Biochemist: The target is an Hpt domain-containing protein from the Bacteroidota/Chlorobiota group.

Target sequence: MTGNHVPGSYKYIDLNRFIHMTGNDDELKSIMLKKYIDTVARWGSDLFVAMERADFEAMRRVLHQMKPHLTMIGSEFLEKMITELHQLCHAGASEMAEIRRITTDFRDLVPDMTRELENEYEKTNG

Starting minibinder: RKKYIDVKYTKTGGKYTYTITMKDDDDDDDDVETFTLNFPEGDYSDPDIFDFVSEMIDFLRER

Folding the sequences together gives this model.
Amino acid sequence: MTGNHVPGSYKYIDLNRFIHMTGNDDELKSIMLKKYIDTVARWGSDLFVAMERADFEAMRRVLHQMKPHLTMIGSEFLEKMITELHQLCHAGASEMAEIRRITTDFRDLVPDMTRELENEYEKTNG
Amino acid sequence: RKKYIDVKYTKTGGKYTYTITMKDDDDDDDDVETFTLNFPEGDYSDPDIFDFVSEMIDFLRER
């Protein structure tokens, strides 16, 4: 089965979208993958720190910065997760329980997403 | 070390293609890098696309 988060494909990145967006340019792909490997962990940390401080404005800034990268390489699962978190941060404190749950879920998936990115980076650079 | 950046786009049938050209200014060789970003068909506002390209430029500068 091909489609969202199917077996035999990545769960957190969408390789087909990434190939399309980059025009399958190996140099661009390598640059972006190397950068994403470091950036995903930073997103997870920044979101969690901001959430612990109840700084929903800071969370929204991080989520806004993530948006173009999720358009580039994010799976539908990841895009839906981040879109929901972004909407909840507009409401702020009244949604804190869900904000904490989703922010924690994102932090916890970072190692797996990083592993997917590393795998593609190795394939792109042989 | 500074890079000069030029951004051009075309829009065909609701699809945007952005071409980002980066050139080092520290010598006169023609060491020009060109990257093409292809947006899927969608309802994009100009401010959203501008924000996207700006973030991608910053991302590429940091490599």

Structural biologist: All the structures and binding effects here are computed, not measured.

Biochemist: What does the binder mutant Y44F/F59M do?

Structural biologist: Tyr44, in a binder loop, has no stable partner, while Phe59, on the helix, lies against target Met32, Lys35, Tyr36 and His69. Computed binding goes up, making this mutant the parent for further mutations. Phe44 rests on target Pro68, Thr71 and Met72, while Met59 keeps only Lys35. Losing the hydroxyl may let ring 44 settle onto a largely nonpolar patch, though either mutation could be responsible.

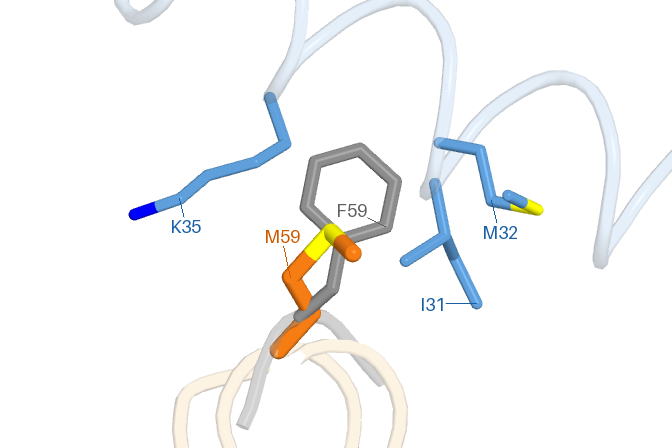
F59M near target Ile31, Met32 and Lys35, with the old binder overlaid on the new pose (old side chain gray, new orange, target residues blue). Here and below, any dashes link polar atoms that lie close in one sampled model; the text counts only contacts that most of the models share.

Biochemist: And N38W, on the binder's third strand?

Structural biologist: Asn38 touches target Met21 and hydrogen-bonds to its backbone through both main chain and side chain. The predicted effect is negative. The mutant cannot be placed reliably, but a bulky indole may fit poorly where the backbones meet.

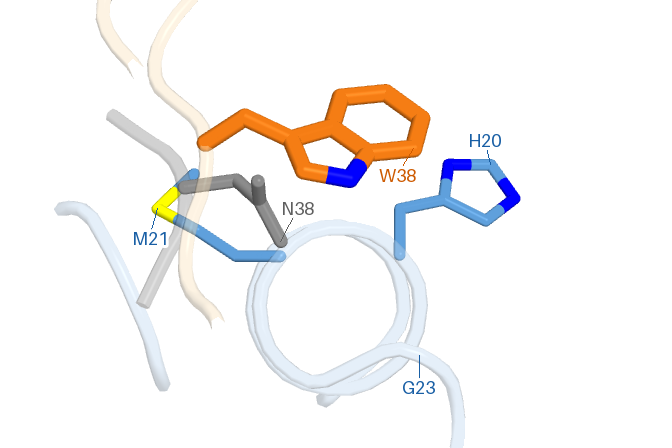
N38W with target His20, Met21 and Gly23.

Biochemist: What about F35D/T36S/F44Y/R63F?

Structural biologist: Binder Phe35 contacts target Glu27 and Leu28, Thr36 skims the surface, and Phe44 covers the Pro68 patch. Binder Arg63 forms a salt bridge with Glu27 and touches target Ile31. Computed binding drops sharply, leaving no dependable model of the complex. Putting a carboxylate near Glu27 and restoring the hydroxyl at 44 are both plausible costs.

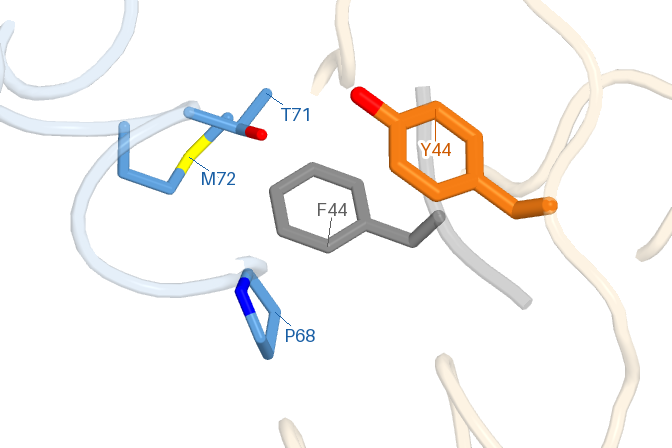
F44Y with target Pro68, Thr71 and Met72.

Biochemist: How does L37M/F52H/E55Y/R63L fare?

Structural biologist: Binder Leu37 touches target Met21, and Phe52 spans target Met21, Met32, Pro68, His69 and Met72. Binder Glu55 hydrogen-bonds to target Gln65 and His69, while Arg63 pairs with Glu27. The predicted effect is strongly negative, and the arrangement becomes uncertain. A more polar ring at 52 and the removal of two charged partners could each contribute.

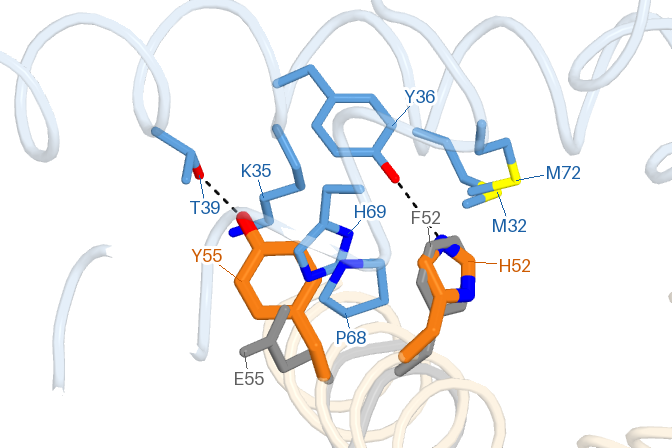
F52H/E55Y among target Met32, Tyr36, Pro68, His69 and Met72.

Biochemist: And F52L alone?

Structural biologist: That replaces the ring lying among the target's methionines, Pro68 and His69. Computed binding goes up substantially, and this becomes the parent. Leu52 touches just Pro68 and His69, but binder Pro40 and Phe44 now reach target Met21, and Leu37 reaches target Thr22. Binder Phe39 loses Met72. A smaller hydrophobe probably lets the surrounding surface seat better, despite having fewer partners itself.

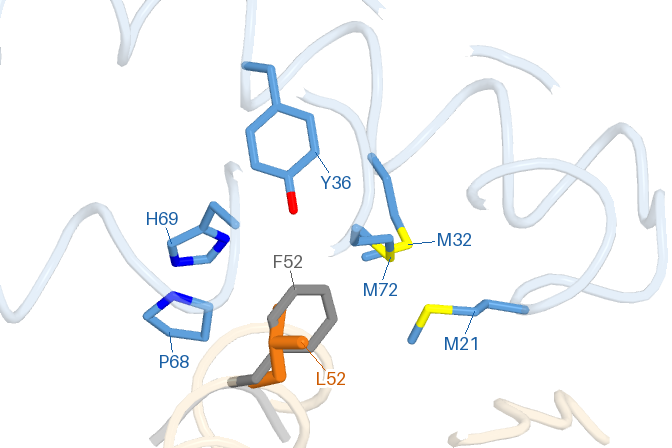
F52L among target Met21, Met32, Pro68, His69 and Met72.

Biochemist: What happens with F35Y/N38T?

Structural biologist: Phe35 rests on target Glu27 and Leu28, and Asn38 bonds to the backbone of target His20 and Met21. Computed binding goes down. Tyr35 adds a hydrogen bond to Glu27, but Thr38 retains only the main-chain bond to Met21. What the short, branched threonine gives up may outweigh what tyrosine adds.

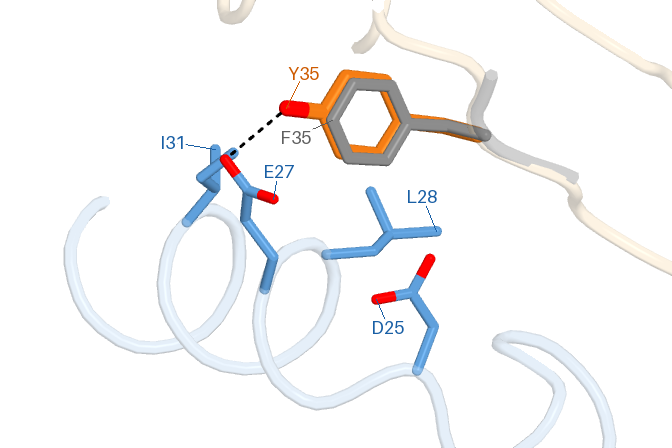
F35Y beside target Asp25, Glu27, Leu28 and Ile31.

Biochemist: And F39T, further along that strand?

Structural biologist: Phe39 leans on target Met21. The mutation has a large negative predicted effect. Thr39 only grazes Met21, binder Asn38 loses its side-chain hydrogen bonds, and Leu37 leaves target Thr22. The ring seems to help position the whole strand.

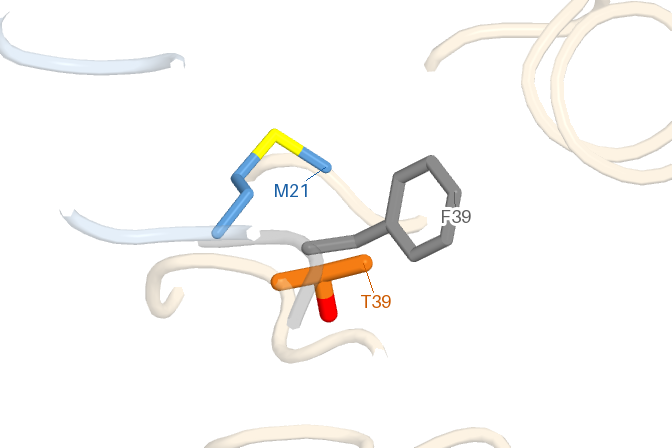
F39T next to target Met21.

Biochemist: What does L60R do on the helix?

Structural biologist: Leu60 sits against target Ile31. Computed binding falls steeply. No trustworthy placement emerges, but arginine presumably brings charge to a spot that suits hydrocarbon.

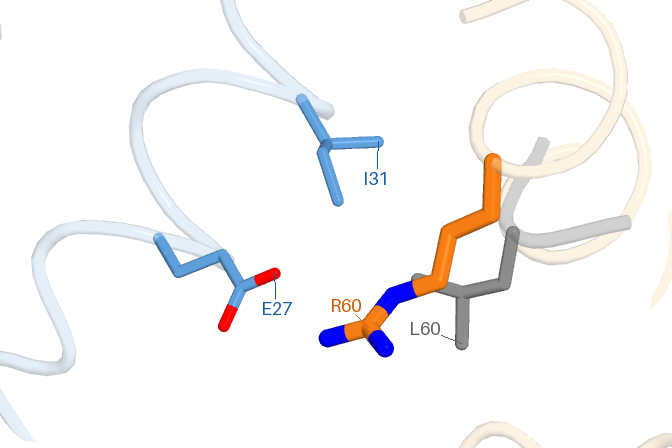
L60R with target Glu27 and Ile31.

Biochemist: How about L52S/R63H?

Structural biologist: Leu52 contacts target Pro68 and His69, while Arg63 engages target Glu27 and Ile31. The predicted effect is heavily negative, with the new contacts unresolved. Serine may be too small and polar to replace leucine, and histidine is unlikely to preserve the salt bridge.

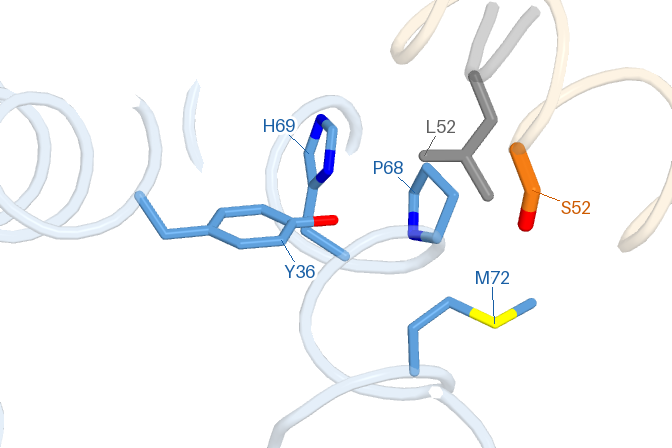
L52S with target Tyr36, Pro68, His69 and Met72.

Biochemist: And L52R?

Structural biologist: Again the leucine on target Pro68 and His69 is replaced. Computed binding goes far down. The geometry is unreliable, but this single mutation suggests that the site resists a long, charged side chain.

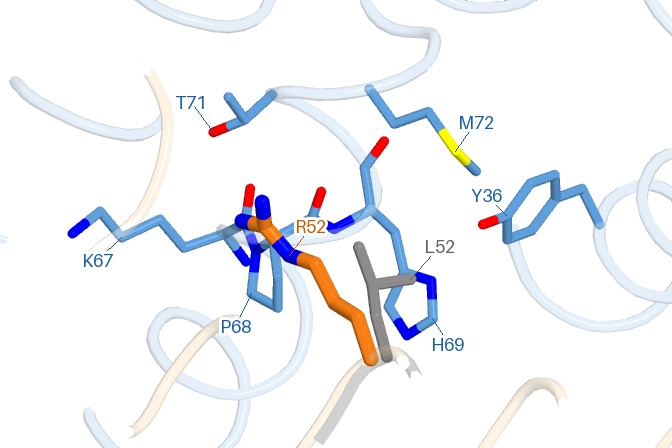
L52R overlaid on the parent's pose, near target Tyr36, Pro68, His69 and Met72.

Biochemist: What comes of T34K/F35I/D43L/M59I?

Structural biologist: Binder Thr34 brushes target Asp25, Phe35 covers Glu27 and Leu28, Asp43 forms a salt bridge with target Arg17, and Met59 touches Met32 and Lys35. The predicted effect is negative. Lys34 finds no lasting partner, Ile35 keeps only Leu28, Leu43 meets target Arg17 and Thr71, and Ile59 adds target Ile31 as binder Leu60 loses it. The missing salt bridge and reduced strand packing may both matter.

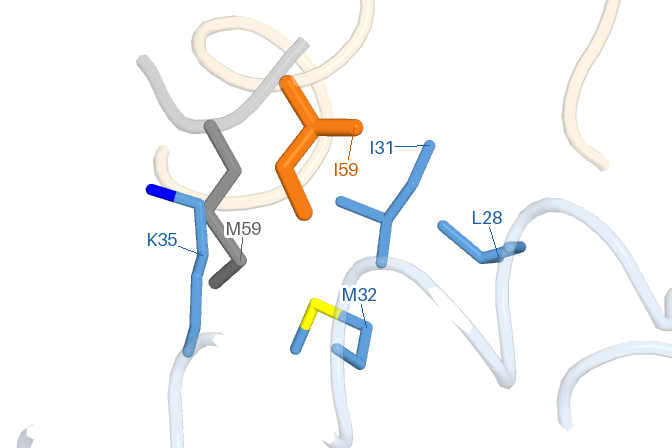
M59I with target Leu28, Ile31, Met32 and Lys35.

Biochemist: And L52M/E55K?

Structural biologist: Leu52 lies on target Pro68 and His69, and Glu55 hydrogen-bonds to that histidine. Computed binding declines greatly, and the complex is too uncertain to read. Lysine cannot accept a hydrogen bond as glutamate does, though methionine's different shape could also contribute.

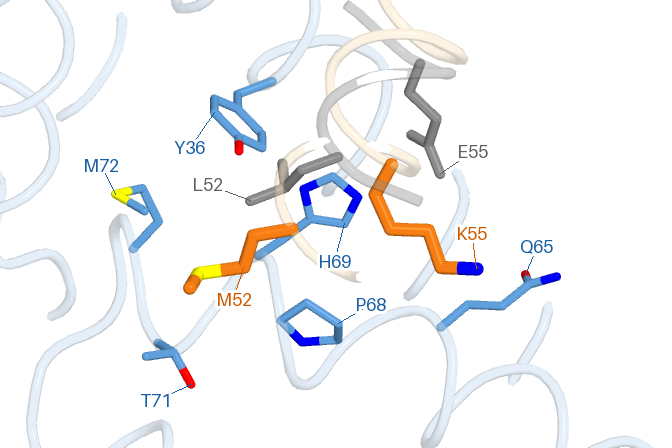
L52M/E55K near target Gln65, Pro68, His69 and Met72.

Biochemist: What about N38R?

Structural biologist: Asn38 bonds to the target backbone at His20 and Met21. Computed binding rises, and Arg38 joins the parent. It keeps the main-chain bond and packing with Met21 but gives up asparagine's side-chain bonds, while binder Asp43 adds packing against target Arg17. These contacts don't readily explain the gain.

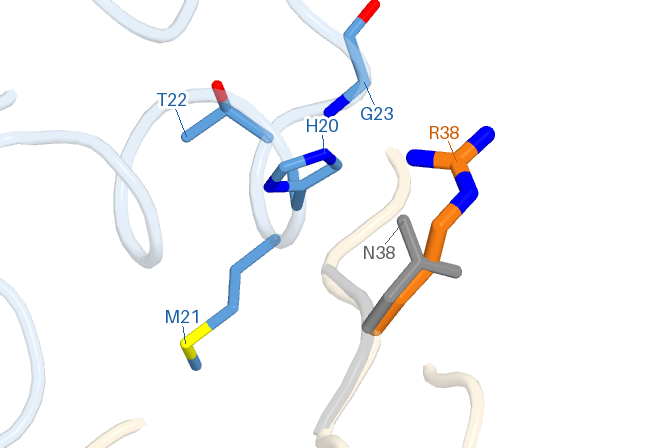
N38R beside target His20, Met21, Thr22 and Gly23.

Biochemist: How does T36V/D51Q/E55D/M56S compare?

Structural biologist: Binder Thr36 skims target Met21, Thr22 and Leu28, and Asp51 has no regular partner. Glu55 bonds to target His69, and Met56 touches Leu28. The predicted effect is positive, so all four carry forward. Gln51 hydrogen-bonds to the backbone of target Gln65 and rests on Pro68, while Asp55 keeps the His69 bond. Val36 and Ser56 make only glancing contact. Glutamine's reach and amide donor offer a plausible explanation, but its share isn't isolated.

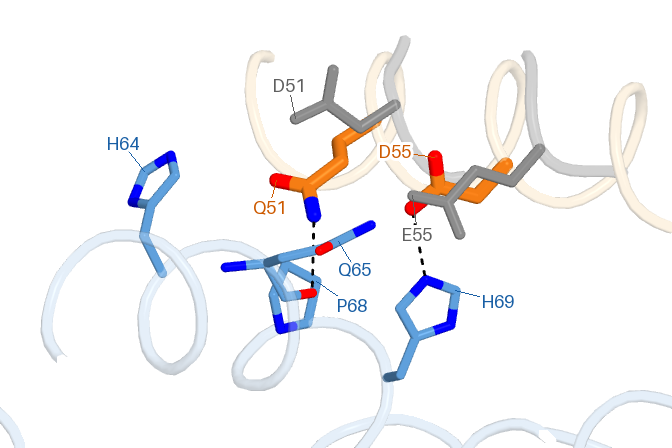
D51Q/E55D with target His64, Gln65, Pro68 and His69.

Biochemist: And M59Q?

Structural biologist: In this parent, Met59 lies along target Lys35 and Tyr36. Computed binding goes down sharply. Gln59 touches target Ile31 instead, and binder Phe35 loses its contact there. Since glutamine is similar in length, polarity is the likely problem.

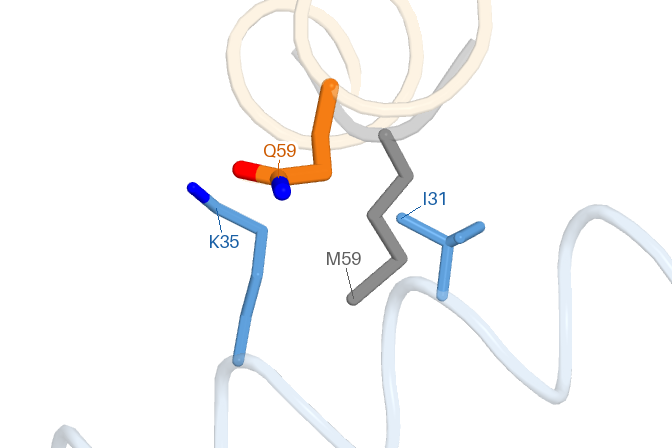
M59Q near target Ile31 and Lys35, with the old binder overlaid on the new pose.

Biochemist: What does F39L do?

Structural biologist: Phe39 now bridges target Met21 and Met72. The predicted effect is negative. Leu39 reaches only Met21, and binder Leu52 loses target Pro68. Leucine apparently supplies suitable chemistry without the ring's span.

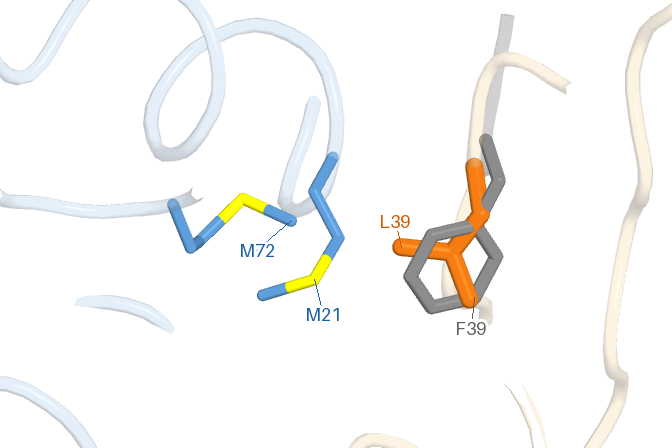
F39L with target Met21 and Met72.

Biochemist: And P40Y/L52V/S56Q/M59I?

Structural biologist: Pro40 touches target His20, Leu52 covers Pro68 and His69, Ser56 grazes Met32, and Met59 meets Lys35 and Tyr36. There is a large drop in computed binding. Tyr40 hydrogen-bonds to His20 and Gln56 settles against Met32, but Val52 loses His69 and Ile59 loses Tyr36. Those two beta-branched residues may lack reach and suit the helix less well, though the four effects can't be separated.

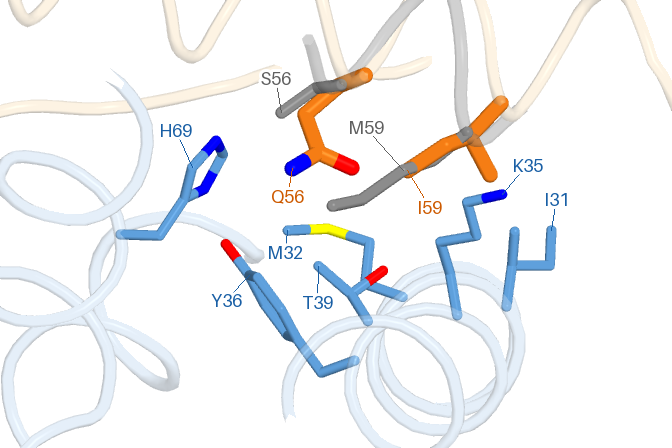
S56Q/M59I near target Ile31, Met32, Lys35 and Tyr36.

Biochemist: What about D29P/R63N?

Structural biologist: Binder Asp29 is in a loop with no persistent target contact, and Arg63 now touches only target Ile31. Computed binding is essentially unchanged, so the parent stays. Pro29 remains unengaged, Asn63 keeps Ile31, and binder Glu62 gains a salt bridge with target Lys35. Arginine appears dispensable at 63 in this setting.

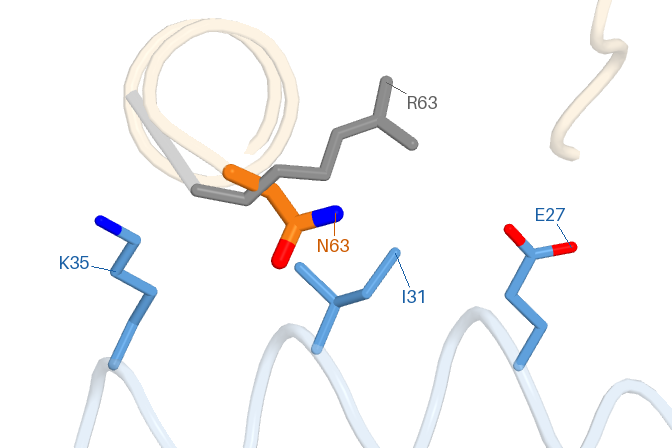
R63N with target Glu27, Ile31 and Lys35.

Biochemist: And L37G/D43N/L52F/R63E?

Structural biologist: Leu37 rests on target Met21 and Leu28, Asp43 pairs with Arg17, Leu52 contacts Pro68 and His69, and Arg63 touches Ile31. The predicted effect is strongly negative, with no credible bound arrangement. Stripping a strand side chain, neutralizing Asp43 and restoring the bulky ring at 52 could all play a part.

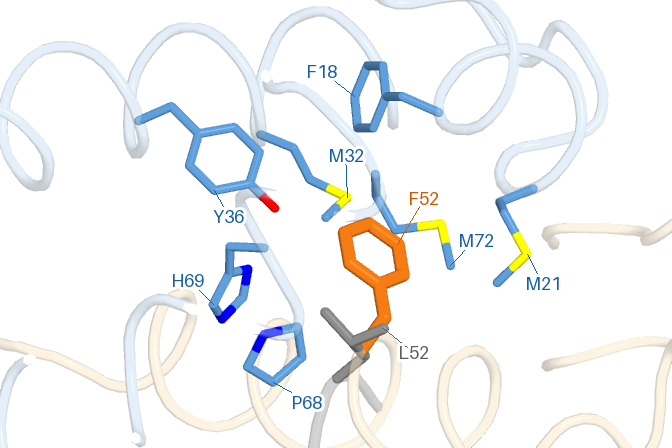
L52F among target Met21, Met32, Pro68, His69 and Met72.

Biochemist: Which design comes out best overall?

Structural biologist: The one carrying T36V/N38R/Y44F/D51Q/F52L/E55D/M56S/F59M. Its computed binding is far above the starting design's, and its interface is predicted with confidence.

Final sequence: RKKYIDVKYTKTGGKYTYTITMKDDDDDDDDVETFVLRFPEGDFSDPDIFQLVSDSIDMLRER

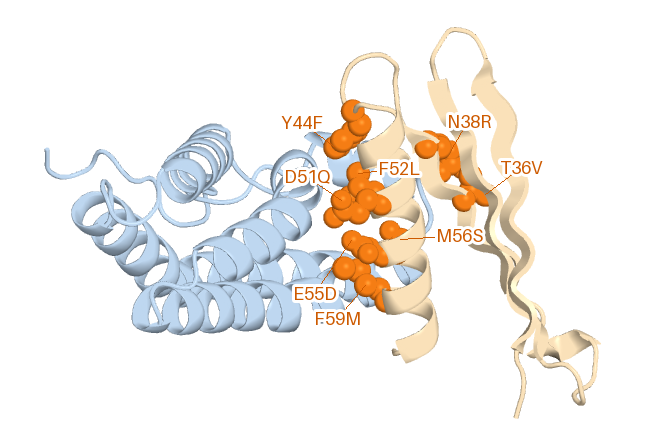
The final complex, with the target pale blue, the binder pale orange and side chains that differ from the start as orange spheres.

Biochemist: So what does this target want from a binder?

Structural biologist: The predictions favor closely fitted hydrophobic side chains, most clearly at three binder positions. Leucine at 52 suits target Pro68 and His69, phenylalanine at 39 spans target Met21 and Met72, and methionine at 59 lies along target Lys35 and Tyr36. Binder Leu60 covers target Leu28 and Ile31. Binder Phe35, Leu37 and Phe44 extend this nonpolar face, though their evidence comes from combined mutations.

Around it, the favored design pairs binder Arg38's backbone with target Met21, Asp43 with target Arg17, Gln51 with the backbone of target Gln65, and Asp55 with target His69. Only position 38 among these is tested alone.

The predictions argue against arginine at 52 or 60, an aromatic ring at 52, glutamine at 59, smaller residues at 39 and tryptophan at 38. They favor keeping the central face nonpolar, with each side chain sized to let its neighbors reach the target too.